The binder covered a stretch of β-sheet on the outer-membrane lipoprotein LolB from Cocleimonas, together with a neighbouring loop. This surface mixed basic side chains with patches of hydrophobic ones.

The target sequence was: MSIRLVSWLKPRALLISSVILLGGCTQYGTQPPQVKSVVNPTVKQSSWEQRQAYLARRQNWSLGSKISLRYGDENYIFGLSWAQQNASQYTMQITHPLTGALVAKLSRQSGGVTLLADNGRTYRDTDEERLLQNQSGVRIPVKGMQYWVRGMTSPEYKVDQLILDNLGRPETLYQAGWKVSYSNYTNNSTQAMPRRVVLTRSKDKLYIKLIAKTWQGV

The starting design, a helical minibinder of 64 residues, was: MSKFEKLRKSLSPEDQKYFDKVKKWFGDDLDEGSEQDQKFFLQLMASLPGAPSYDELKKMFDAQ

On the target, the strands presented Lys66, Arg70, Arg195, Lys209 and Lys213 alongside Ile77, Tyr207 and Ile211, while the loop supplied Pro97 and Leu98. The binder met them with its second and third helices and adjoining loops. All structures and effects described here came from computation, not from experiment. Each mutant was compared with the parent sequence, meaning the best design up to that point.

The first mutant carried D62N, in the binder's fourth helix, where Asp62 had no persistent contact with the target. With D62N, predicted binding came out about equal to that of the parent sequence. Asn62 also stayed clear of the target, which probably explained why losing the charge mattered little. The substitution was not kept.

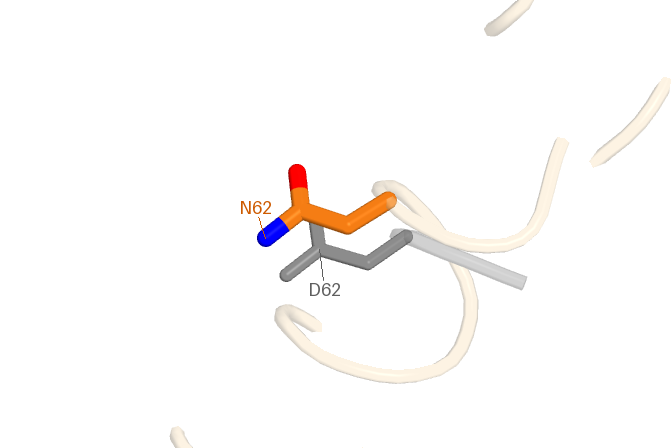
The binder's D62N substitution, with the old side chain in gray and the new one in orange; target residues, blue in these close-ups, were too distant to be drawn here. Only one of the repeated predictions is pictured each time, with dashes for its possible hydrogen bonds; only those that persist from model to model count as bonds in the text.

The next mutant combined W25Y+Q36W+F40L. Trp25, in the binder's second helix, lay against the target's Lys66, Ile77, Pro97 and Leu98, with a backbone hydrogen bond to Lys66 and a hydrogen bond to the main chain of Pro97. In the third helix, Gln36 hydrogen-bonded to the target's Arg70 and Asn75 and touched Tyr207, while Phe40 covered its Ser68, Leu69, Asn75, Ile77 and Tyr207. Against the target, this mutant was predicted to perform far better than the parent sequence.

The binder settled in a new position. Its Tyr25 kept the old contacts except the hydrogen bond to Pro97. Trp36 spread across the target's Ser68, Leu69, Arg70, Tyr207 and Lys209 and hydrogen-bonded to Asn75, the only residue that the smaller Leu40 touched. The binder's Phe26 also reached the target's Ile77, while its Asp29 left Ile211. The large indole seemed to have taken over space from Phe40, although this mutant could not apportion credit among the substitutions. It became the parent sequence.

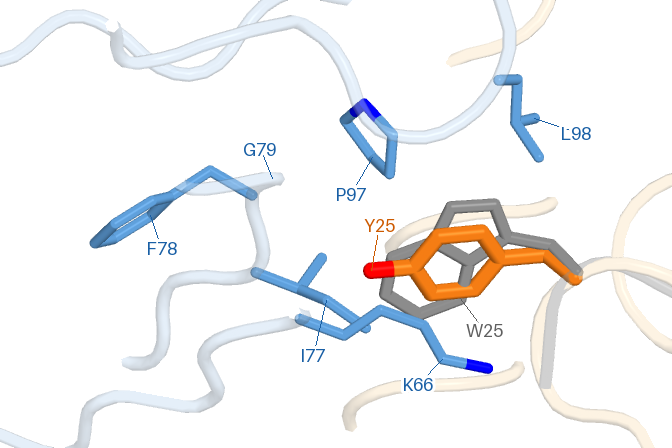
W25Y, with the old binder laid onto the new pose, near the target's Lys66, Ile77, Pro97 and Leu98.

W36Q then restored the binder's original glutamine in place of the tryptophan that spanned the target's strands from Ser68 to Lys209. With this reversion, the complex was expected to form far less readily. The binder moved, and Gln36 retained only a hydrogen bond to the target's Arg70 and contact with Tyr207. As a single change, this showed that Trp36 mattered in the new background, probably because a slender amide could not cover the same area. Trp36 stayed.

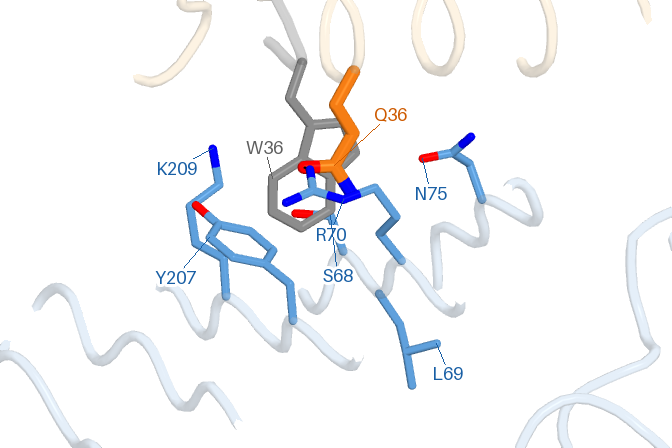
W36Q beside the target's Ser68, Leu69, Arg70, Asn75, Tyr207 and Lys209.

D29N altered the loop between the binder's second and third helices, where Asp29 formed salt bridges with the target's Lys66 and Lys213. Predicted binding went down sharply. Asn29 merely rested against the target's Ile211, and the repositioned binder brought its Ser47 against the target's Trp8. Because asparagine is almost the size of aspartate but neutral, the result suggested that this basic patch needed a negative charge. The mutant was discarded.

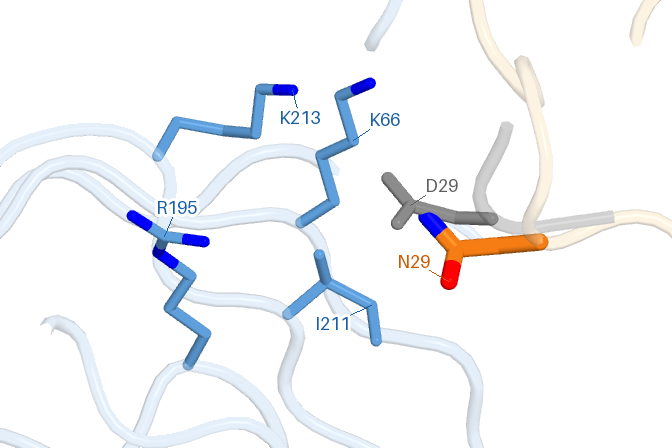
D29N among the target's Lys66, Arg195, Ile211 and Lys213.

L40I replaced the leucine in the binder's third helix that touched the target's Asn75. Swapping in L40I left a much weaker predicted binder. Ile40 contacted the target's Ile77 instead, and the binder sat differently. Isoleucine branches at the β-carbon, close to the backbone, which may have suited this helical position poorly, though the exchange of contacts hardly explained so large a loss. Leu40 was retained.

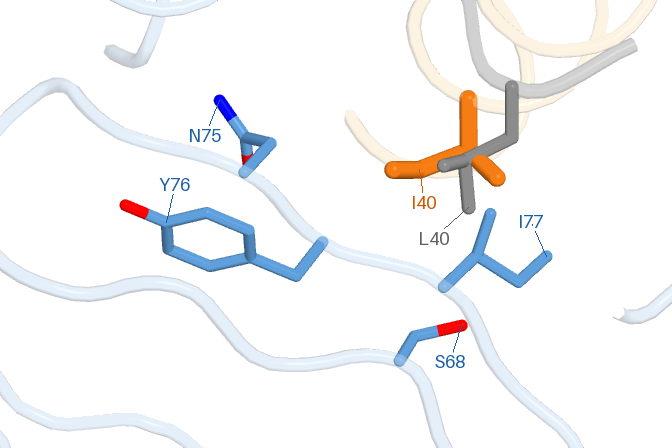
L40I next to the target's Ser68, Asn75, Tyr76 and Ile77.

W36N put asparagine in place of the binder's Trp36, which lay over the target's Ser68, Leu69, Arg70, Tyr207 and Lys209. With W36N, computed binding came out far weaker than for the parent sequence. The model found no reliable arrangement of the complex, so no new contacts could be assigned. Like glutamine, this smaller amide presumably lacked the broad, flat face of the indole, and it was rejected.

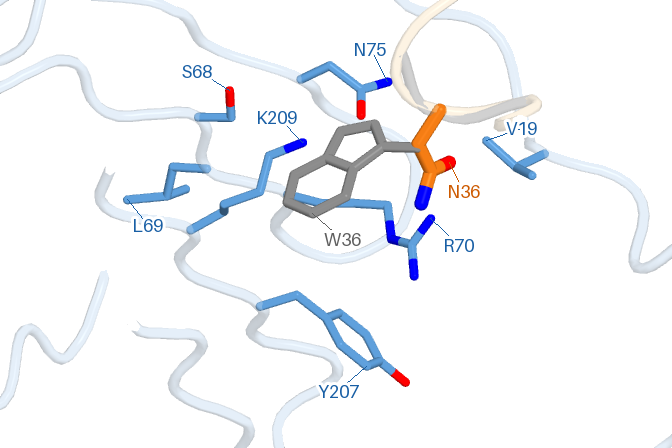
W36N, with the mutant laid onto the earlier design's pose, near the target's Ser68, Arg70, Asn75, Tyr207 and Lys209.

K39F+L44V+D55I changed the binder's third and fourth helices. Lys39 only grazed the target's Ser18, Leu44 nestled against its Ile77, Pro97 and Leu98, and Asp55 had no lasting partner. Against the target, the mutant was predicted to perform far worse than the parent sequence, and it could not be placed with confidence. Shortening Leu44 might have loosened the hydrophobic contact, but the substitutions were not tested separately. None was carried forward.

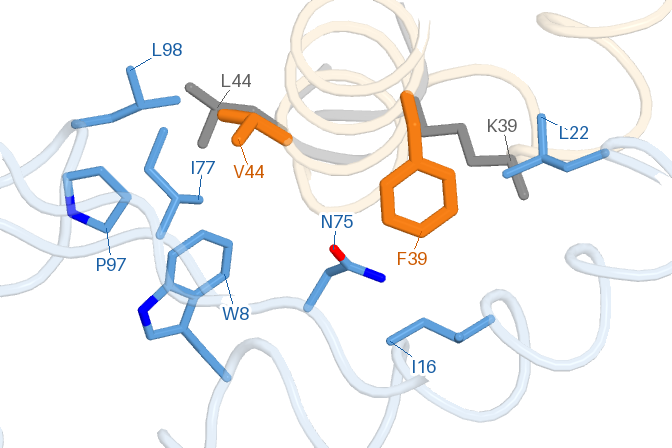
K39F and L44V with target residues including Ile16, Leu22, Ile77, Pro97 and Leu98.

Q43L affected the binder's third helix, where Gln43 hydrogen-bonded to the backbone of the target's Asn75. After this substitution, the complex was expected to form about as readily as before. The binder adjusted its position, and Leu43 leaned against Asn75. Nonpolar contact apparently made up for the hydrogen bond, or neither contributed much. The parent sequence was unchanged.

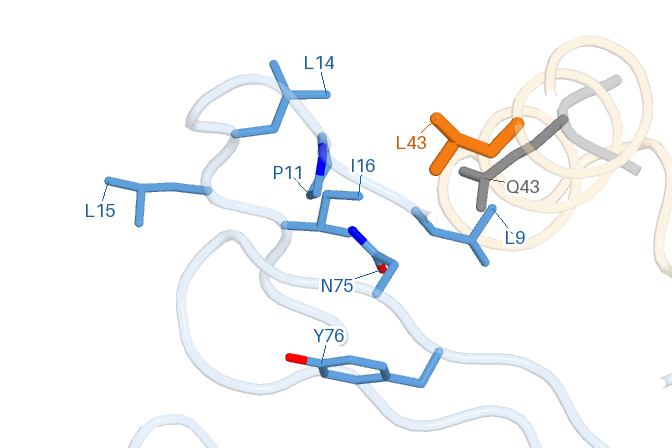
Q43L near the target's Leu9, Leu14, Leu15, Asn75 and Tyr76.

K39M+S47Y+Y54H involved the binder's Lys39, which brushed the target's Ser18, and its Ser47 and Tyr54, in the third and fourth helices, which had no stable contacts. Predicted binding went down. Tyr47 lay against the target's Trp8 and Leu9 and hydrogen-bonded to His96 and the backbone of Trp8, while Met39 and His54 only skimmed the target's Asn75 and Leu14, respectively. The binder moved, and its Asp29 gained contact with the target's Ile211 but lost the salt bridge to Lys66. That loss may have outweighed the new contacts, although no single substitution could be blamed. The mutant was set aside.

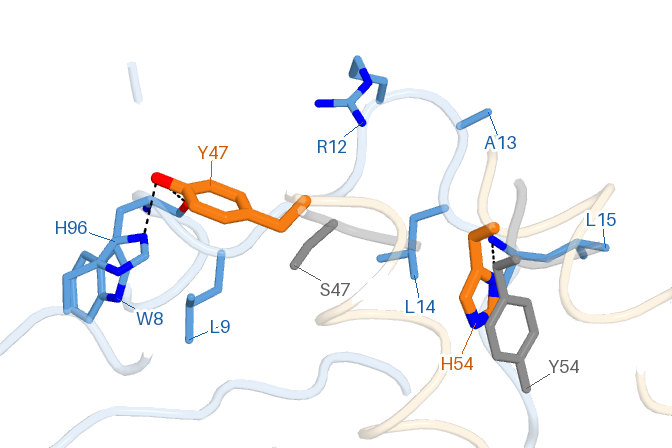
S47Y and Y54H with the target's Trp8, Leu9, Leu14 and His96.

E35K reversed a charge in the binder's third helix, where Glu35 made only glancing contact with the target's Leu22. Swapping in E35K left an about equally good predicted binder. Lys35 found no consistent partner, and the binder's Leu40 parted from the target's Asn75 as the complex rearranged. The sign of the charge here seemed unimportant, and the substitution was not adopted.

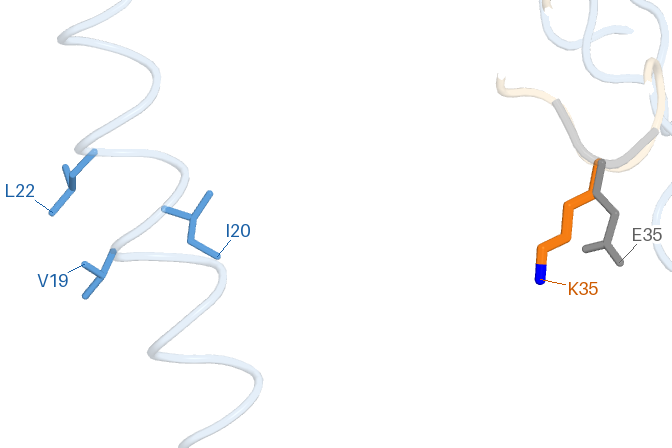
E35K near the target's Val19, Ile20 and Leu22.

D29E lengthened the binder's Asp29, the partner of the target's Lys66 and Lys213, by one methylene group. With D29E, predicted binding came out weaker than for the parent sequence. Glu29 touched the target's Ile211 but formed no salt bridges. The loss was smaller than with asparagine, yet charge alone was evidently insufficient: the carboxylate probably also had to sit at the right distance from the backbone. Asp29 stayed.

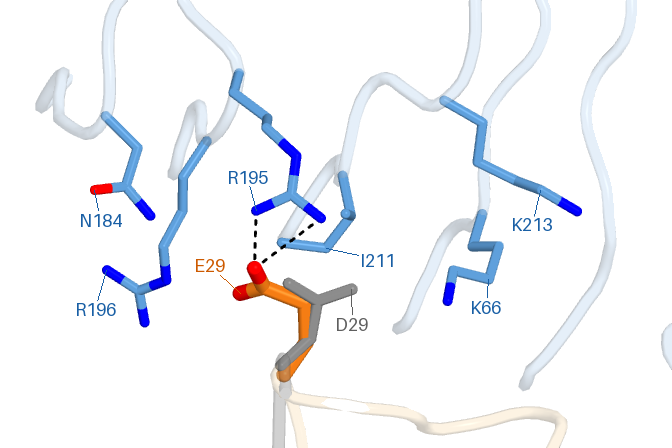
D29E among the target's Lys66, Arg195, Arg196, Ile211 and Lys213.

E35M returned to the binder's Glu35, at the edge of the interface by the target's Leu22. Against the target, this mutant was predicted to perform far worse than the parent sequence. Met35 made no regular contact, but the binder was displaced. Its Asp29 exchanged the salt bridge to the target's Lys213 for one to Arg196 and touched Ile211, while its Trp36 lost Ser68 and Leu69 and gained a backbone hydrogen bond to Asn75. These distant changes may have caused the loss, but the contacts did not explain why methionine brought them about when lysine had not. Glu35 was kept.

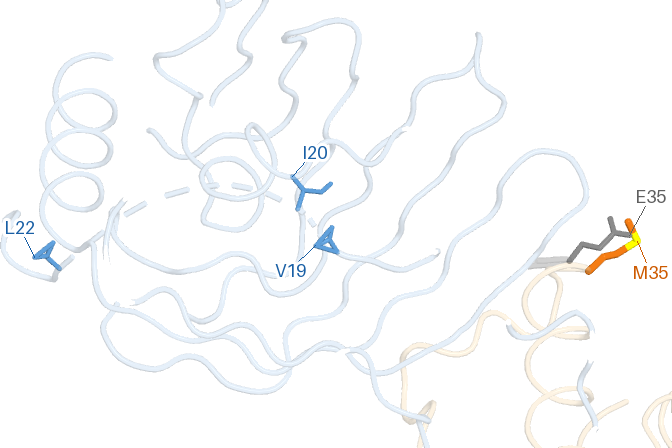
E35M near the target's Val19, Ile20 and Leu22.

D29G removed the binder side chain that bridged to the target's Lys66 and Lys213. The complex was then expected to form far less readily, and no dependable model of it emerged. Glycine offered no carboxylate and may also have made the loop more flexible. It was not retained.

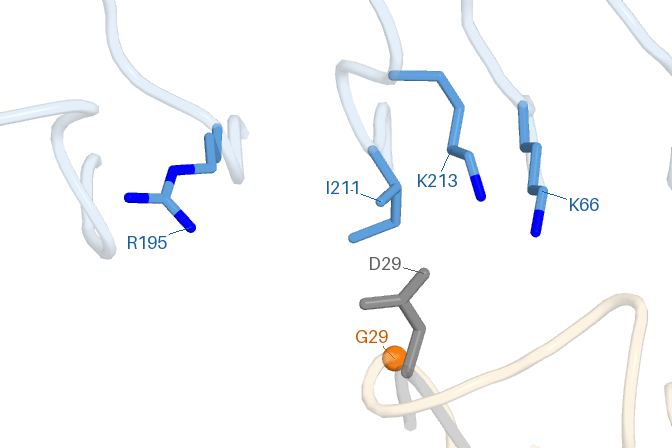
D29G with the target's Lys66, Arg195, Ile211 and Lys213.

Y25Q replaced the ring in the binder's second helix that sat against the target's Lys66, Ile77, Pro97 and Leu98. Predicted binding went down steeply, and the binder's placement became uncertain. Tryptophan and tyrosine had both occupied this site, suggesting that its largely nonpolar surface called for an aromatic ring that glutamine could not imitate. Tyr25 remained.

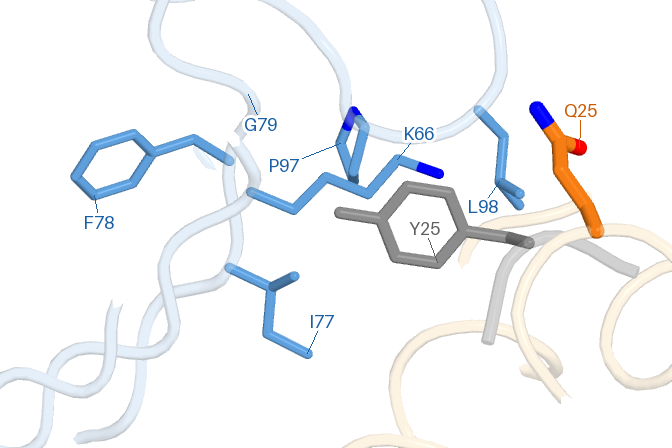
Y25Q beside the target's Lys66, Ile77, Pro97 and Leu98.

L48I lay in the loop after the binder's third helix, where Leu48 contacted the target's Leu98. Swapping in L48I gave a stronger predicted binder. Ile48 touched the same residue, with the binder somewhat differently seated. The β-branched shape may have fitted Leu98 better or steadied the loop, but the contacts alone did not reveal the cause. This mutant became the parent sequence.

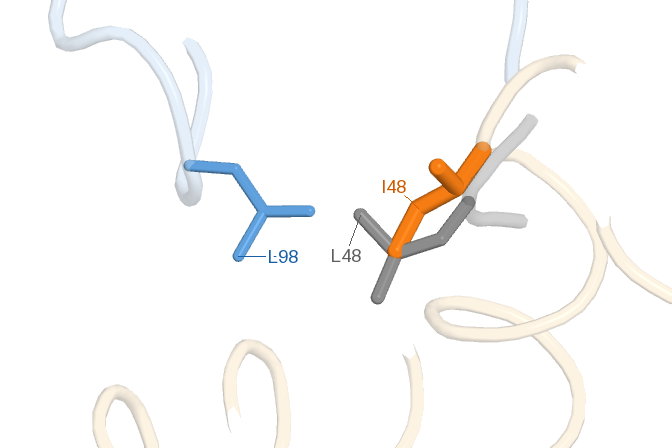
L48I against the target's Leu98.

D29K reversed the charge of the binder's Asp29, which in this parent sequence formed salt bridges with the target's Lys66, Arg195 and Lys213 and touched Ile211. With D29K, computed binding came out far weaker, and no trustworthy complex was obtained. A lysine facing this basic cluster would probably be repelled, in keeping with the preference for a short acidic side chain. The mutant was discarded.

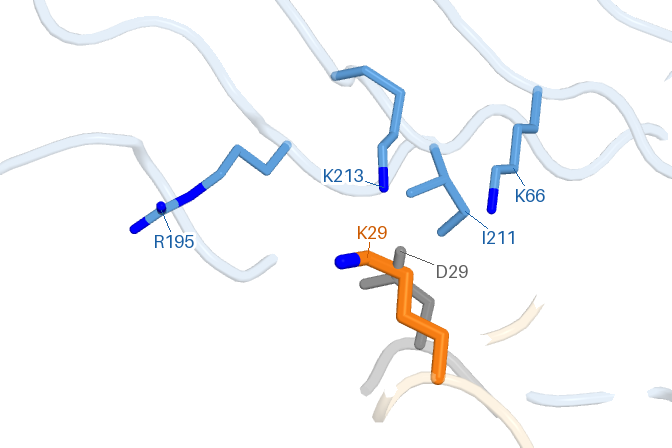
D29K among the target's Lys66, Arg195, Ile211 and Lys213.

The best design overall therefore carried W25Y+Q36W+F40L+L48I. It was predicted to bind far better than the starting design, and its interface was modelled with confidence.

Its sequence was: MSKFEKLRKSLSPEDQKYFDKVKKYFGDDLDEGSEWDQKLFLQLMASIPGAPSYDELKKMFDAQ

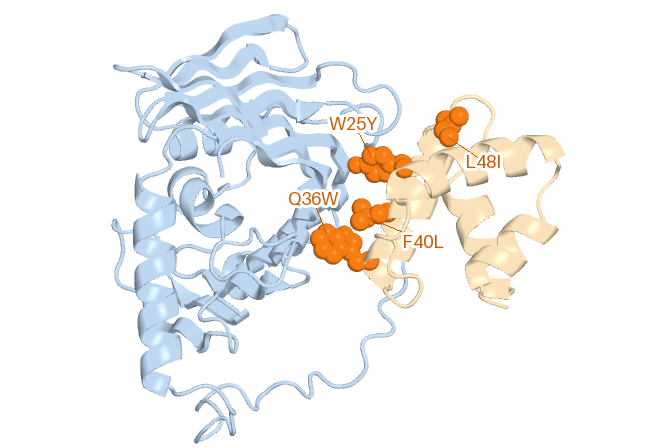
The final complex, with the target in pale blue, the binder in pale orange and the side chains that differed from the start as orange spheres.

For this target, the predictions favored a binder with a short acidic side chain between aromatic anchors. Aspartate at binder position 29 paired with the target's Lys66, Arg195 and Lys213, and neutral, longer, absent or positive side chains all fared worse. Position 36 suited tryptophan, lying across the target's strands from Ser68 to Lys209, and position 25 suited an aromatic ring against Lys66, Ile77 and Pro97. Amide side chains were best avoided at both.

Around these, the binder's Phe26, Leu40, Leu44 and Ile48 covered the target's Ile77, Pro97 and Leu98 between them, and its Asp37 paired with Lys209, although positions 26, 37 and 44 were never varied alone. Shape mattered as well as hydrophobicity, since leucine was preferred at position 40 and isoleucine at position 48. Positions 43 and 62 tolerated the substitutions tried, and position 35 accepted lysine but not methionine. The predictions did not favor new peripheral contacts when these came with disruption of the central salt bridges.